The starting design was an antibody Fv modelled against an archaeal methyltransferase domain-containing protein. All structures and binding effects described here were computed, and none was measured.

Target sequence: MISKMHIEASDKILDMGAGTGRNVLLMLEYLEKGEVIGLEVGAEMKTQFGENASQYDNLTFRVLRIEQELPFEGAIDKVFISFTLHGFKQKDRINIIENAHRALKTGGKFFILDYNEFDLSKKPAFVGLYLV

Starting design: VH: DVQLQESGPSLVKPSQTLSLTCSVTGDTIRYSSWSWIRKFPGNRLEYMGYVDDEDDTYYNPSLKSRISITRDTSKNQYYLDLNSVTTEDTATYYCANKAGFYWGQGTLVTVSA VL: DIVLTQSPATLSVTPGNSVSLSCRASQSIKKVLHWYQQKSHESPRLLIKYATKSLSGIPSRFSGSGSGTDFTLSINSVETEDFGMYFCQQKYGFPRTFGGGTKLEIK

Modelled complex:
């Protein structure tokens, strides 16, 4: 799944709803100068990663609500969200998508990995790929 | 091209505060973490600390009571203040991003009466 | 603090020969060890991250190995531009610490 993002070594990546951190670790394997910014709702995850953050040069973790205004404007090469959108109401999904679009650089890409038609009984797939 | 440049005095008297500025060009400092490192005479390197994208700071315990790292995202600069210096603080001071891929040229600061 | 001990302190080599530089940690740091080169009047340059991962643009004659407590930087067929200081750095624990360095010089 992550290999389909075609991550470049210099990419700055925003992971909206980083969850267990597995996708972040996979993204880090592609990066050299690039960075991952992982977003999570709870402060507990930041505290846990704070103790481990010194091991990961190119990982920043922030406690932000992805459906509310985010402080990223035209600074991100790739935005990724996985298995998160299906848990939001349609208005909040629109806000999340608008936040992703605002965060992206010109030519940046937005990647959504979620259940097909947001139905939990169906196989996961990339739901969309957006270019800015 | 990301570039870092240290600036500040090259001579500081004992008991004073050593204050340095790192100016960053080619990218914003807003979303990343930024460090200060120093190299003593005799080639010993010491990691001094860093400031993250939320202004949280992480200082070497050997310096914790004396060090302050701050940033001004509107100027795209971050700063080192080291209080109550002695001659043992004479070193070349480097700014660098947390990953250590981008470094300034270094500035020699001598602490002398 | 995690102490990194580099050996030898000075390594004299004739260009064209191969060398190995040692870095030993006072406790396991897994693979969270990085290698820097610093030539006279220059800033440190990152060569190898996470013990074995060479950065793009670093000549292939540089390679890193090791895990746990014992780490090696190898330079195959040393060239004249390779002379200078080499430092290891751990980022496993805080504060991050550097080794004392190895000076690579012409024999």
């Amino acid at each position: 799944m992550i290999s389909k993002m075609h991550i470049e070594a210099s990419d700055k990546i925003l992971d909206m709803g980083a969850g267990t951190g597995r996708n972040v670790l996979l993204m880090l394997e592609y990066l050299e100068k690039g960075e991952v910014i992982g977003l999570e709702v709870g402060a507990e995850m930041k505290t846990q990663f704070g103790e481990n953050a010194s091991q990961y040069d190119n990982l920043t973790f922030r406690v932000l609500r992805i459906e509310q205004e985010l402080p990223f404007e035209g600074a991100i090469d790739k935005v990724f969200i996985s298995f998160t959108l299906h848990g939001f109401k349609q208005k909040d999904r629109i806000n999340i998508i608008e936040n992703a679009h605002r965060a992206l650089k010109t030519g940046g890409k937005f990647f959504i990995l979620d259940y097909n038609e947001f139905d939990l009984s169906k196989k996961p797939a990339f739901v969309g790929l957006y270019l800015v | 091209d990301v570039q870092l440049q240290e600036s500040g005095p090259s001579l500081v008297k004992p008991s004073q505060t050593l204050s340095l500025t790192c100016s960053v060009t080619g990218d914003t400092i807003r979303y990343s973490s930024w460090s200060w490192i120093r190299k003593f005479p005799g080639n010993r390197l010491e990691y001094m600390g860093y400031v993250d994208d939320e202004d949280d700071t992480y200082y070497n315990p050997s310096l914790k009571s004396r060090i302050s790292i701050t940033r001004d995202t509107s100027k795209n600069q971050y700063y080192l203040d080291l209080n109550s210096v002695t001659t043992e603080d004479t070193a070349t001071y480097y700014c660098a991003n947390k990953a250590g891929f981008y470094w300034g040229q270094g500035t020699l600061v001598t602490v002398s009466a | 603090d995690i102490v990194l001990t580099q050996s030898p302190a000075t390594l004299s080599v004739t260009p064209g020969n191969s060398v190995s530089l040692s870095c030993r940690a006072s406790q396991s740091i897994k693979k969270v060890l990085h290698w820097y080169q610093q030539k006279s009047h220059e800033s440190p340059r990152l060569l190898i991250k996470y013990a074995t991962k060479s950065l793009s643009g670093i000549p292939s004659r540089f390679s890193g190995s090791g895990s746990g407590t014992d780490f090696t930087l190898s330079i195959n067929s040393v060239e004249t531009e390779d002379f200078g200081m080499y430092f290891c750095q751990q980022k496993y624990g805080f504060p991050r610490t550097f080794g004392g360095g190895t000076k690579l010089e012409i024999k």

Numbering is sequential along each chain. Binder residues are marked VH or VL, and unmarked residues belong to the target.

In CDR-H1, VH D27 paired with K12, VH S32 hydrogen-bonded to E35, and VH Y31 lay against the loop around F72. VH D53 and VH E54 in CDR-H2 met R62, while CDR-H3 reached K33 and D57. The light chain covered E29, L31, E32 and the stretch from S54 to D57.

## Variant 1

VH Y31→R replaced a tyrosine that rested on F72 and A75 and hydrogen-bonded to the P71 backbone. Predicted binding went down. No reliable pose emerged, but a charged, flexible side chain probably suited this nonpolar patch poorly.

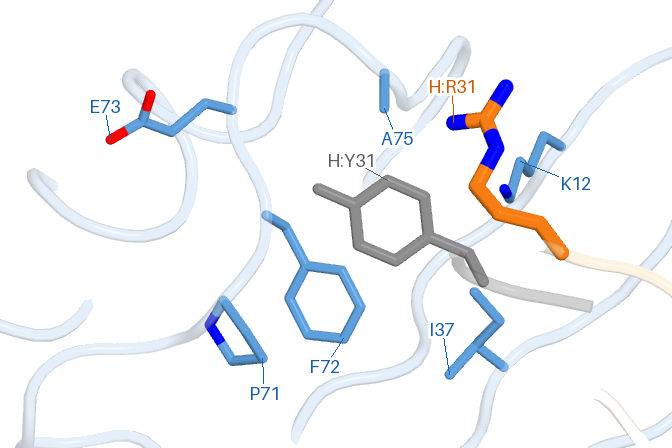
VH Y31→R near P71, F72 and A75, with the old side chain gray, the new one orange and target residues blue. Each close-up shows one of several predicted models, with close polar atoms joined by dashes; the text goes by what most predictions agree on, which may be fewer bonds.

## Variant 2

VL Y50→I, VL G93→P and VL R96→A were combined. The tyrosine had hydrogen-bonded to the Q55 backbone, the glycine had grazed S54, and the arginine had engaged D57 and the S54 backbone. In this variant, modelled binding was about as strong as in the starting design, which remained the current lead. The isoleucine leaned on Y56 and VL Y92 reached S54, perhaps offsetting the lost polar contacts.

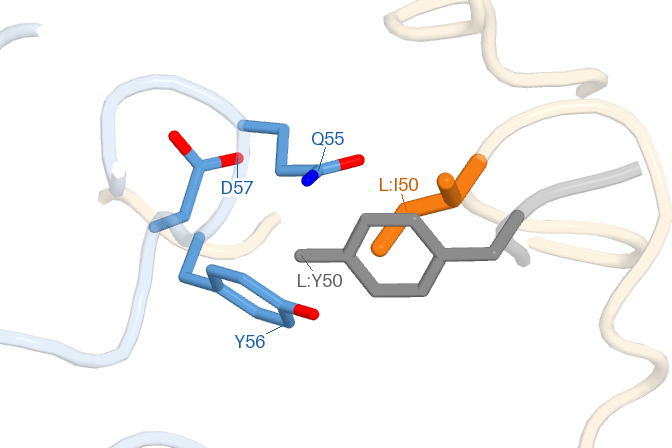
VL Y50→I beside Q55, Y56 and D57.

## Variant 3

VH Y31→M exchanged the ring on F72 and A75 for a flexible, nonpolar chain. The mutation weakened predicted binding. Its pose was uncertain, but taken with the arginine result, this suggested that the site preferred tyrosine's ring, its hydrogen bond, or both.

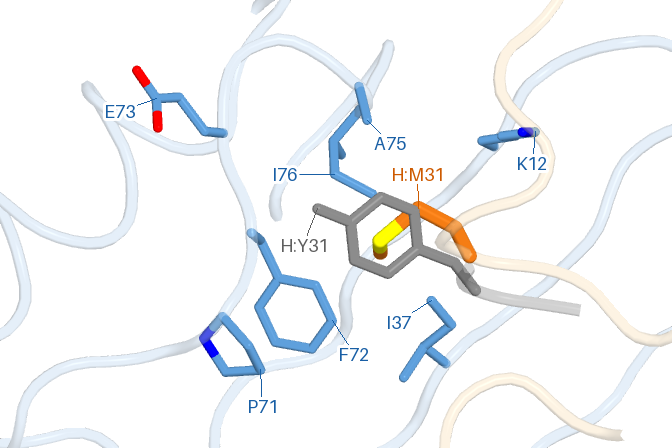
VH Y31→M with I37, P71, F72 and A75.

## Variant 4

VH S32→T, VL S56→N and VL Y92→R altered serines hydrogen-bonded to E35 and E32, respectively, and a CDR-L3 ring lying on Q55. With these in place, computed affinity fell. The complex could not be modelled confidently, and no single mutation could be blamed.

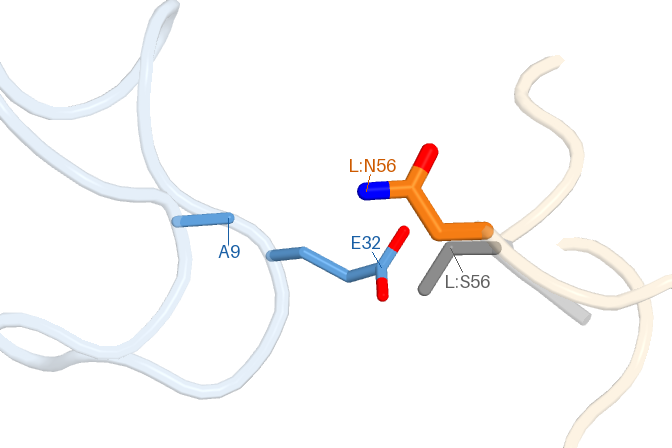
VL S56→N near A9 and E32.

## Variant 5

VL S56→M, VL G93→W and VL R96→D changed the hydrogen-bond partner of E32, the glycine beside S54 and a salt-bridge partner of D57. The set was predicted to impair binding. Repulsion between the new aspartate and D57 was one plausible cause, although no dependable structure was available to check it.

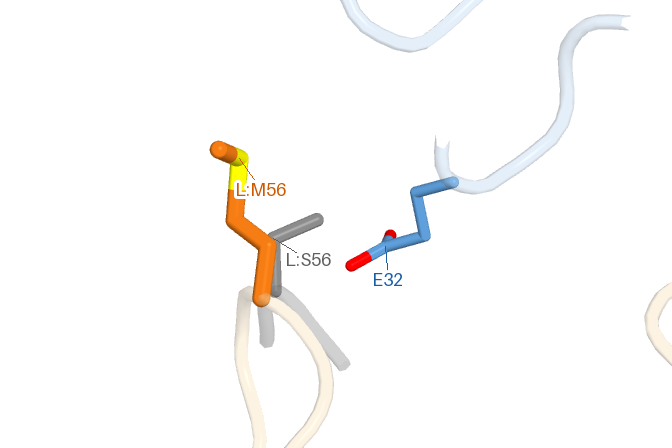
VL S56→M beside E32.

## Variant 6

VH D27→S, VH S32→R and VL Y50→H replaced residues that made polar contacts with K12, E35 and the Q55 backbone, respectively. Expected binding went down. The geometry remained unresolved; losing the charge opposite K12 or crowding the small serine's site might have contributed.

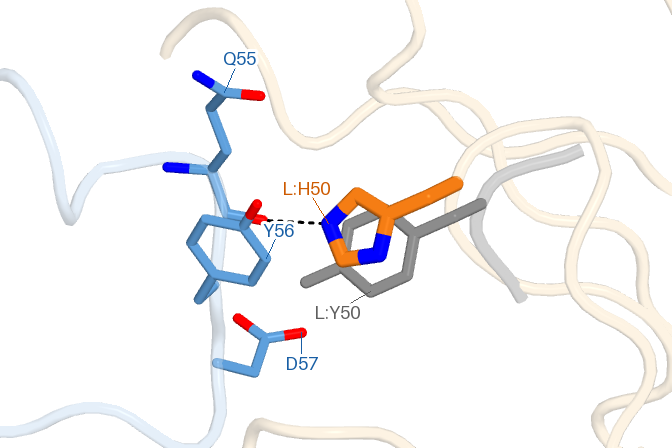
VL Y50→H with Q55, Y56 and D57.

## Variant 7

VH E54→I removed a CDR-H2 glutamate that lay against R62 and formed a salt bridge with it. Predicted binding was far stronger than in the current lead, and the mutation was carried forward. The isoleucine still rested on R62, while VH D52 gained a salt bridge to it. This acidic loop probably benefited from placing a nonpolar group along the arginine while neighbouring aspartates met its charge.

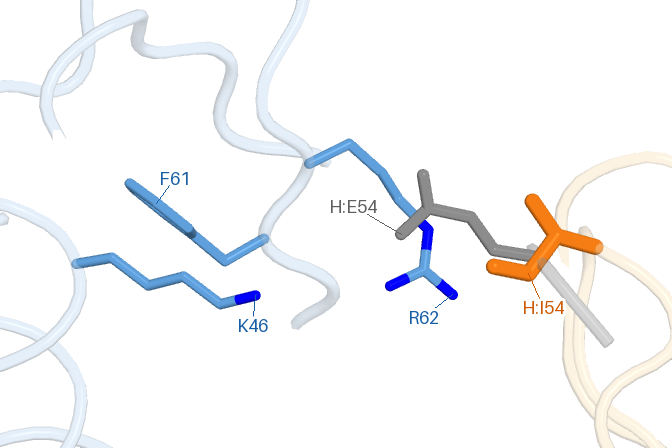
VH E54→I near K46, F61 and R62.

## Variant 8

VH D27→N neutralized the partner of K12, and VH K98→S shortened a CDR-H3 side chain lying against D57. The pair greatly weakened modelled binding. No trustworthy pose was obtained, but each mutation removed a charge opposite to that of its target neighbour, so either could have been costly.

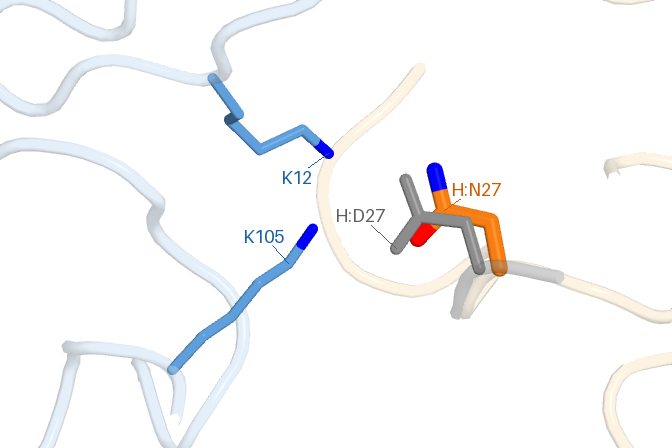
VH D27→N near K12 and K105.

## Variant 9

VL S54→L changed a CDR-L2 residue that brushed E32, and VL R96→N removed a salt bridge to D57. With both in place, predicted binding rose sharply, and this variant became the current lead.

Neither new side chain held a steady target contact. Instead, framework residue VL K49 formed a salt bridge with D57, and VL Y50 hydrogen-bonded to that aspartate. VL K53 left E29 and replaced VL K49 at the L31 backbone. This rearrangement may have produced the gain, but the two mutations were not tested singly.

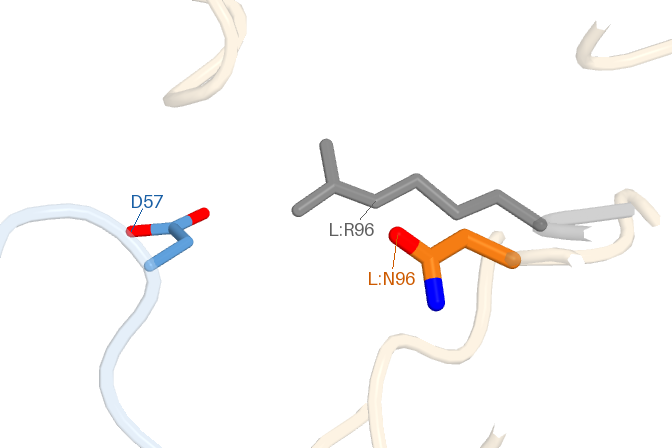
VL R96→N beside D57.

## Variant 10

VH A99→G, VH Y102→N and VL Y50→S trimmed an alanine skimming D57, a ring on K33, and a ring on Y56 that also hydrogen-bonded to D57. Together they severely impaired computed binding. Both former tyrosine positions lost contact with the target, and VL K49 lost its bridge to D57. The short polar replacements probably could not cover the surface that the rings had occupied.

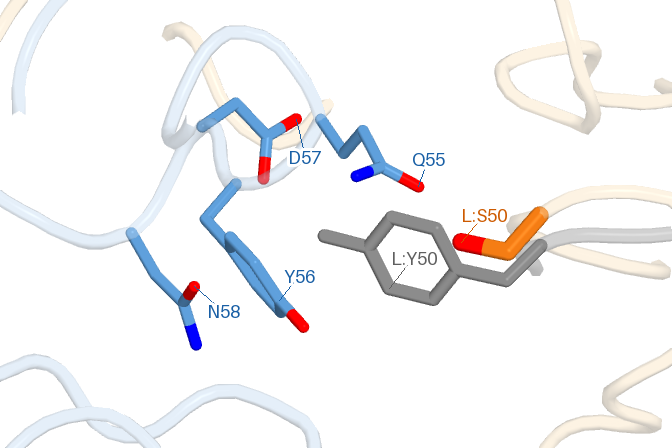
VL Y50→S with Q55, Y56, D57 and N58.

## Variant 11

VL F94→Y added a hydroxyl to a CDR-L3 ring that had no persistent target contact. Predicted binding stayed about level, and the mutation was not kept. VH K98 settled against D57, but the tyrosine itself remained unengaged, which probably explained the lack of effect.

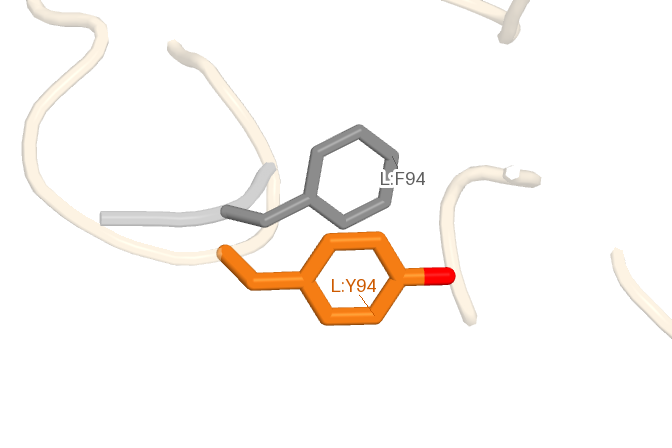
VL F94→Y, with no target residue close enough to be drawn.

## Variant 12

VH S32→G deleted the side chain that hydrogen-bonded to E35. In this variant, modelled binding was weaker than in the current lead. Glycine only grazed E35, suggesting that the hydroxyl mattered, although added loop flexibility could also have contributed.

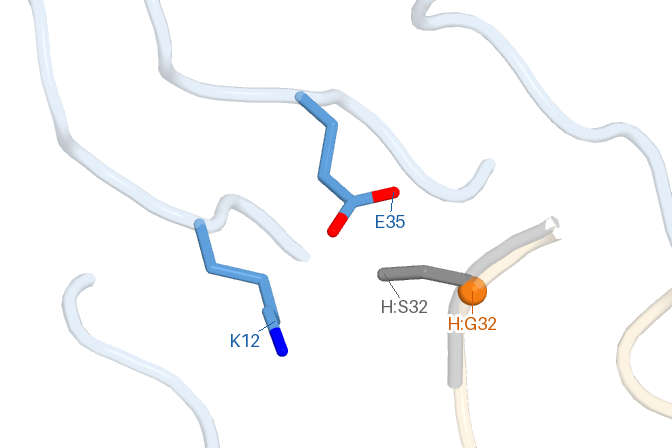
VH S32→G near K12 and E35.

## Variant 13

VH G100→Q and the reversion VL N96→R changed CDR-H3 and CDR-L3 residues that lacked stable target contacts. The pair weakened predicted binding. The glutamine stayed unengaged, and the arginine regained D57 as VL K49 and VL Y50 lost their bonds to it. That exchange may have been unfavorable in this setting, or glutamine may have strained its loop.

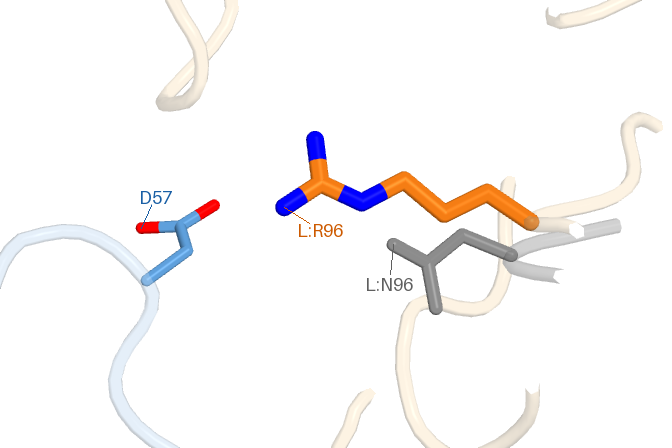
VL N96→R beside D57.

## Variant 14

VH D52→L removed a salt bridge to R62, and VL L55→F enlarged a CDR-L2 residue resting on E32. With both in place, computed affinity fell steeply. The leucine lay against R62 and the phenylalanine against E32 and K33, while VH F101 lost E32 and VH Y102 lost K33. The missing charge, displacement of the CDR-H3 rings, or both were likely responsible.

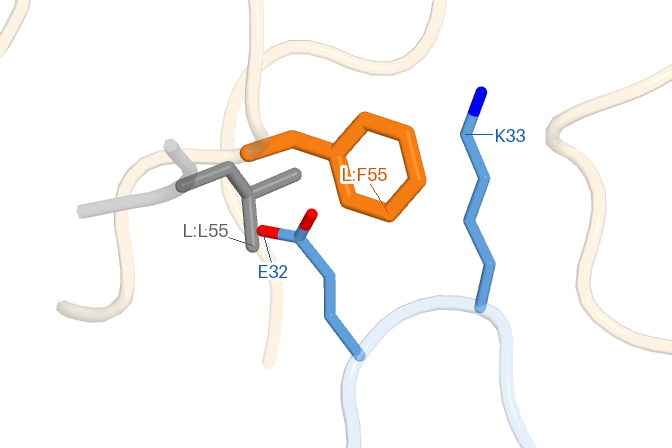
VL L55→F with E32 and K33.

## Variant 15

VH G100→Q, VL F94→Y and VL N96→R combined the mutations of variants 11 and 13, at positions without lasting target contacts in the current lead. The combination improved predicted binding and was kept.

VL R96 bridged to D57 and hydrogen-bonded to the S54 backbone, while VL Y94 lightly touched both residues and VH Q100 remained unengaged. VH S32 gained a hydrogen bond to K12, and VH K98 and VH A99 settled on D57, which lost its bonds to VL K49 and VL Y50. Only the tyrosine hydroxyl distinguished this design from variant 13. Having done little alone, it may have helped here by positioning CDR-L3 around the restored arginine.

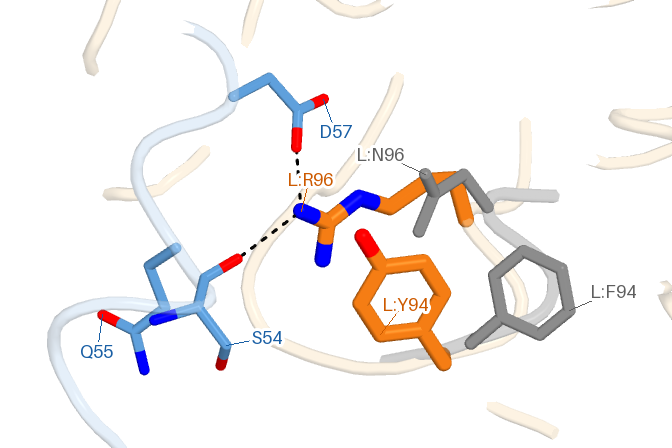
VL N96→R and VL F94→Y with target S54, Q55 and D57.

## The final design and the target's preferences

Variant 15 was the best design overall, with predicted binding far stronger than at the start. It carried VH E54→I, VH G100→Q, VL S54→L and VL F94→Y.

Final design: VH: DVQLQESGPSLVKPSQTLSLTCSVTGDTIRYSSWSWIRKFPGNRLEYMGYVDDIDDTYYNPSLKSRISITRDTSKNQYYLDLNSVTTEDTATYYCANKAQFYWGQGTLVTVSA VL: DIVLTQSPATLSVTPGNSVSLSCRASQSIKKVLHWYQQKSHESPRLLIKYATKLLSGIPSRFSGSGSGTDFTLSINSVETEDFGMYFCQQKYGYPRTFGGGTKLEIK

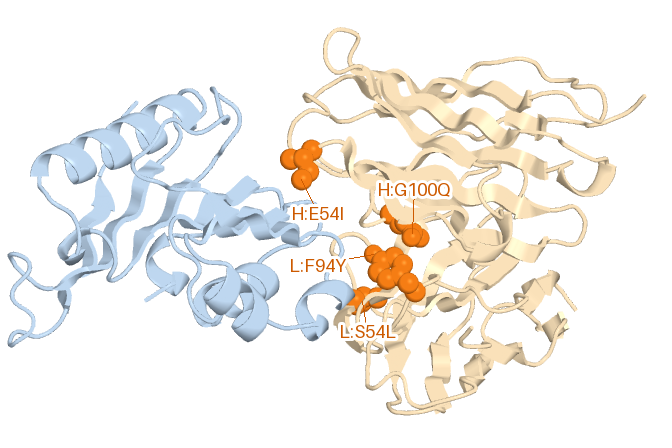
The final complex, with the target pale blue, the binder pale orange and side chains that differ from the start as orange spheres.

On the evidence of single mutations, the predictions favored tyrosine at VH 31 against the F72 loop, serine at VH 32 facing E35, and isoleucine over glutamate at VH 54 against R62. Combined mutations gave less direct support for aspartates at VH 27 and VH 52 opposite K12 and R62, lysine at VH 98 beside D57, and aromatic rings at VH 102 and VL 50 on K33 and Y56. The same caution applied to leucine at VL 55 and serine at VL 56, both on E32.

Around D57, the predictions favored positive charge, with VL K91 joined by either VL K49 or VL R96. In the designs carrying VH Q100, that arginine did better with tyrosine at VL 94. They disfavored arginine or methionine at VH 31, glycine at VH 32, and combinations that stripped the charges facing K12 or R62, shrank the interface tyrosines to small polar residues, or placed an acid beside D57.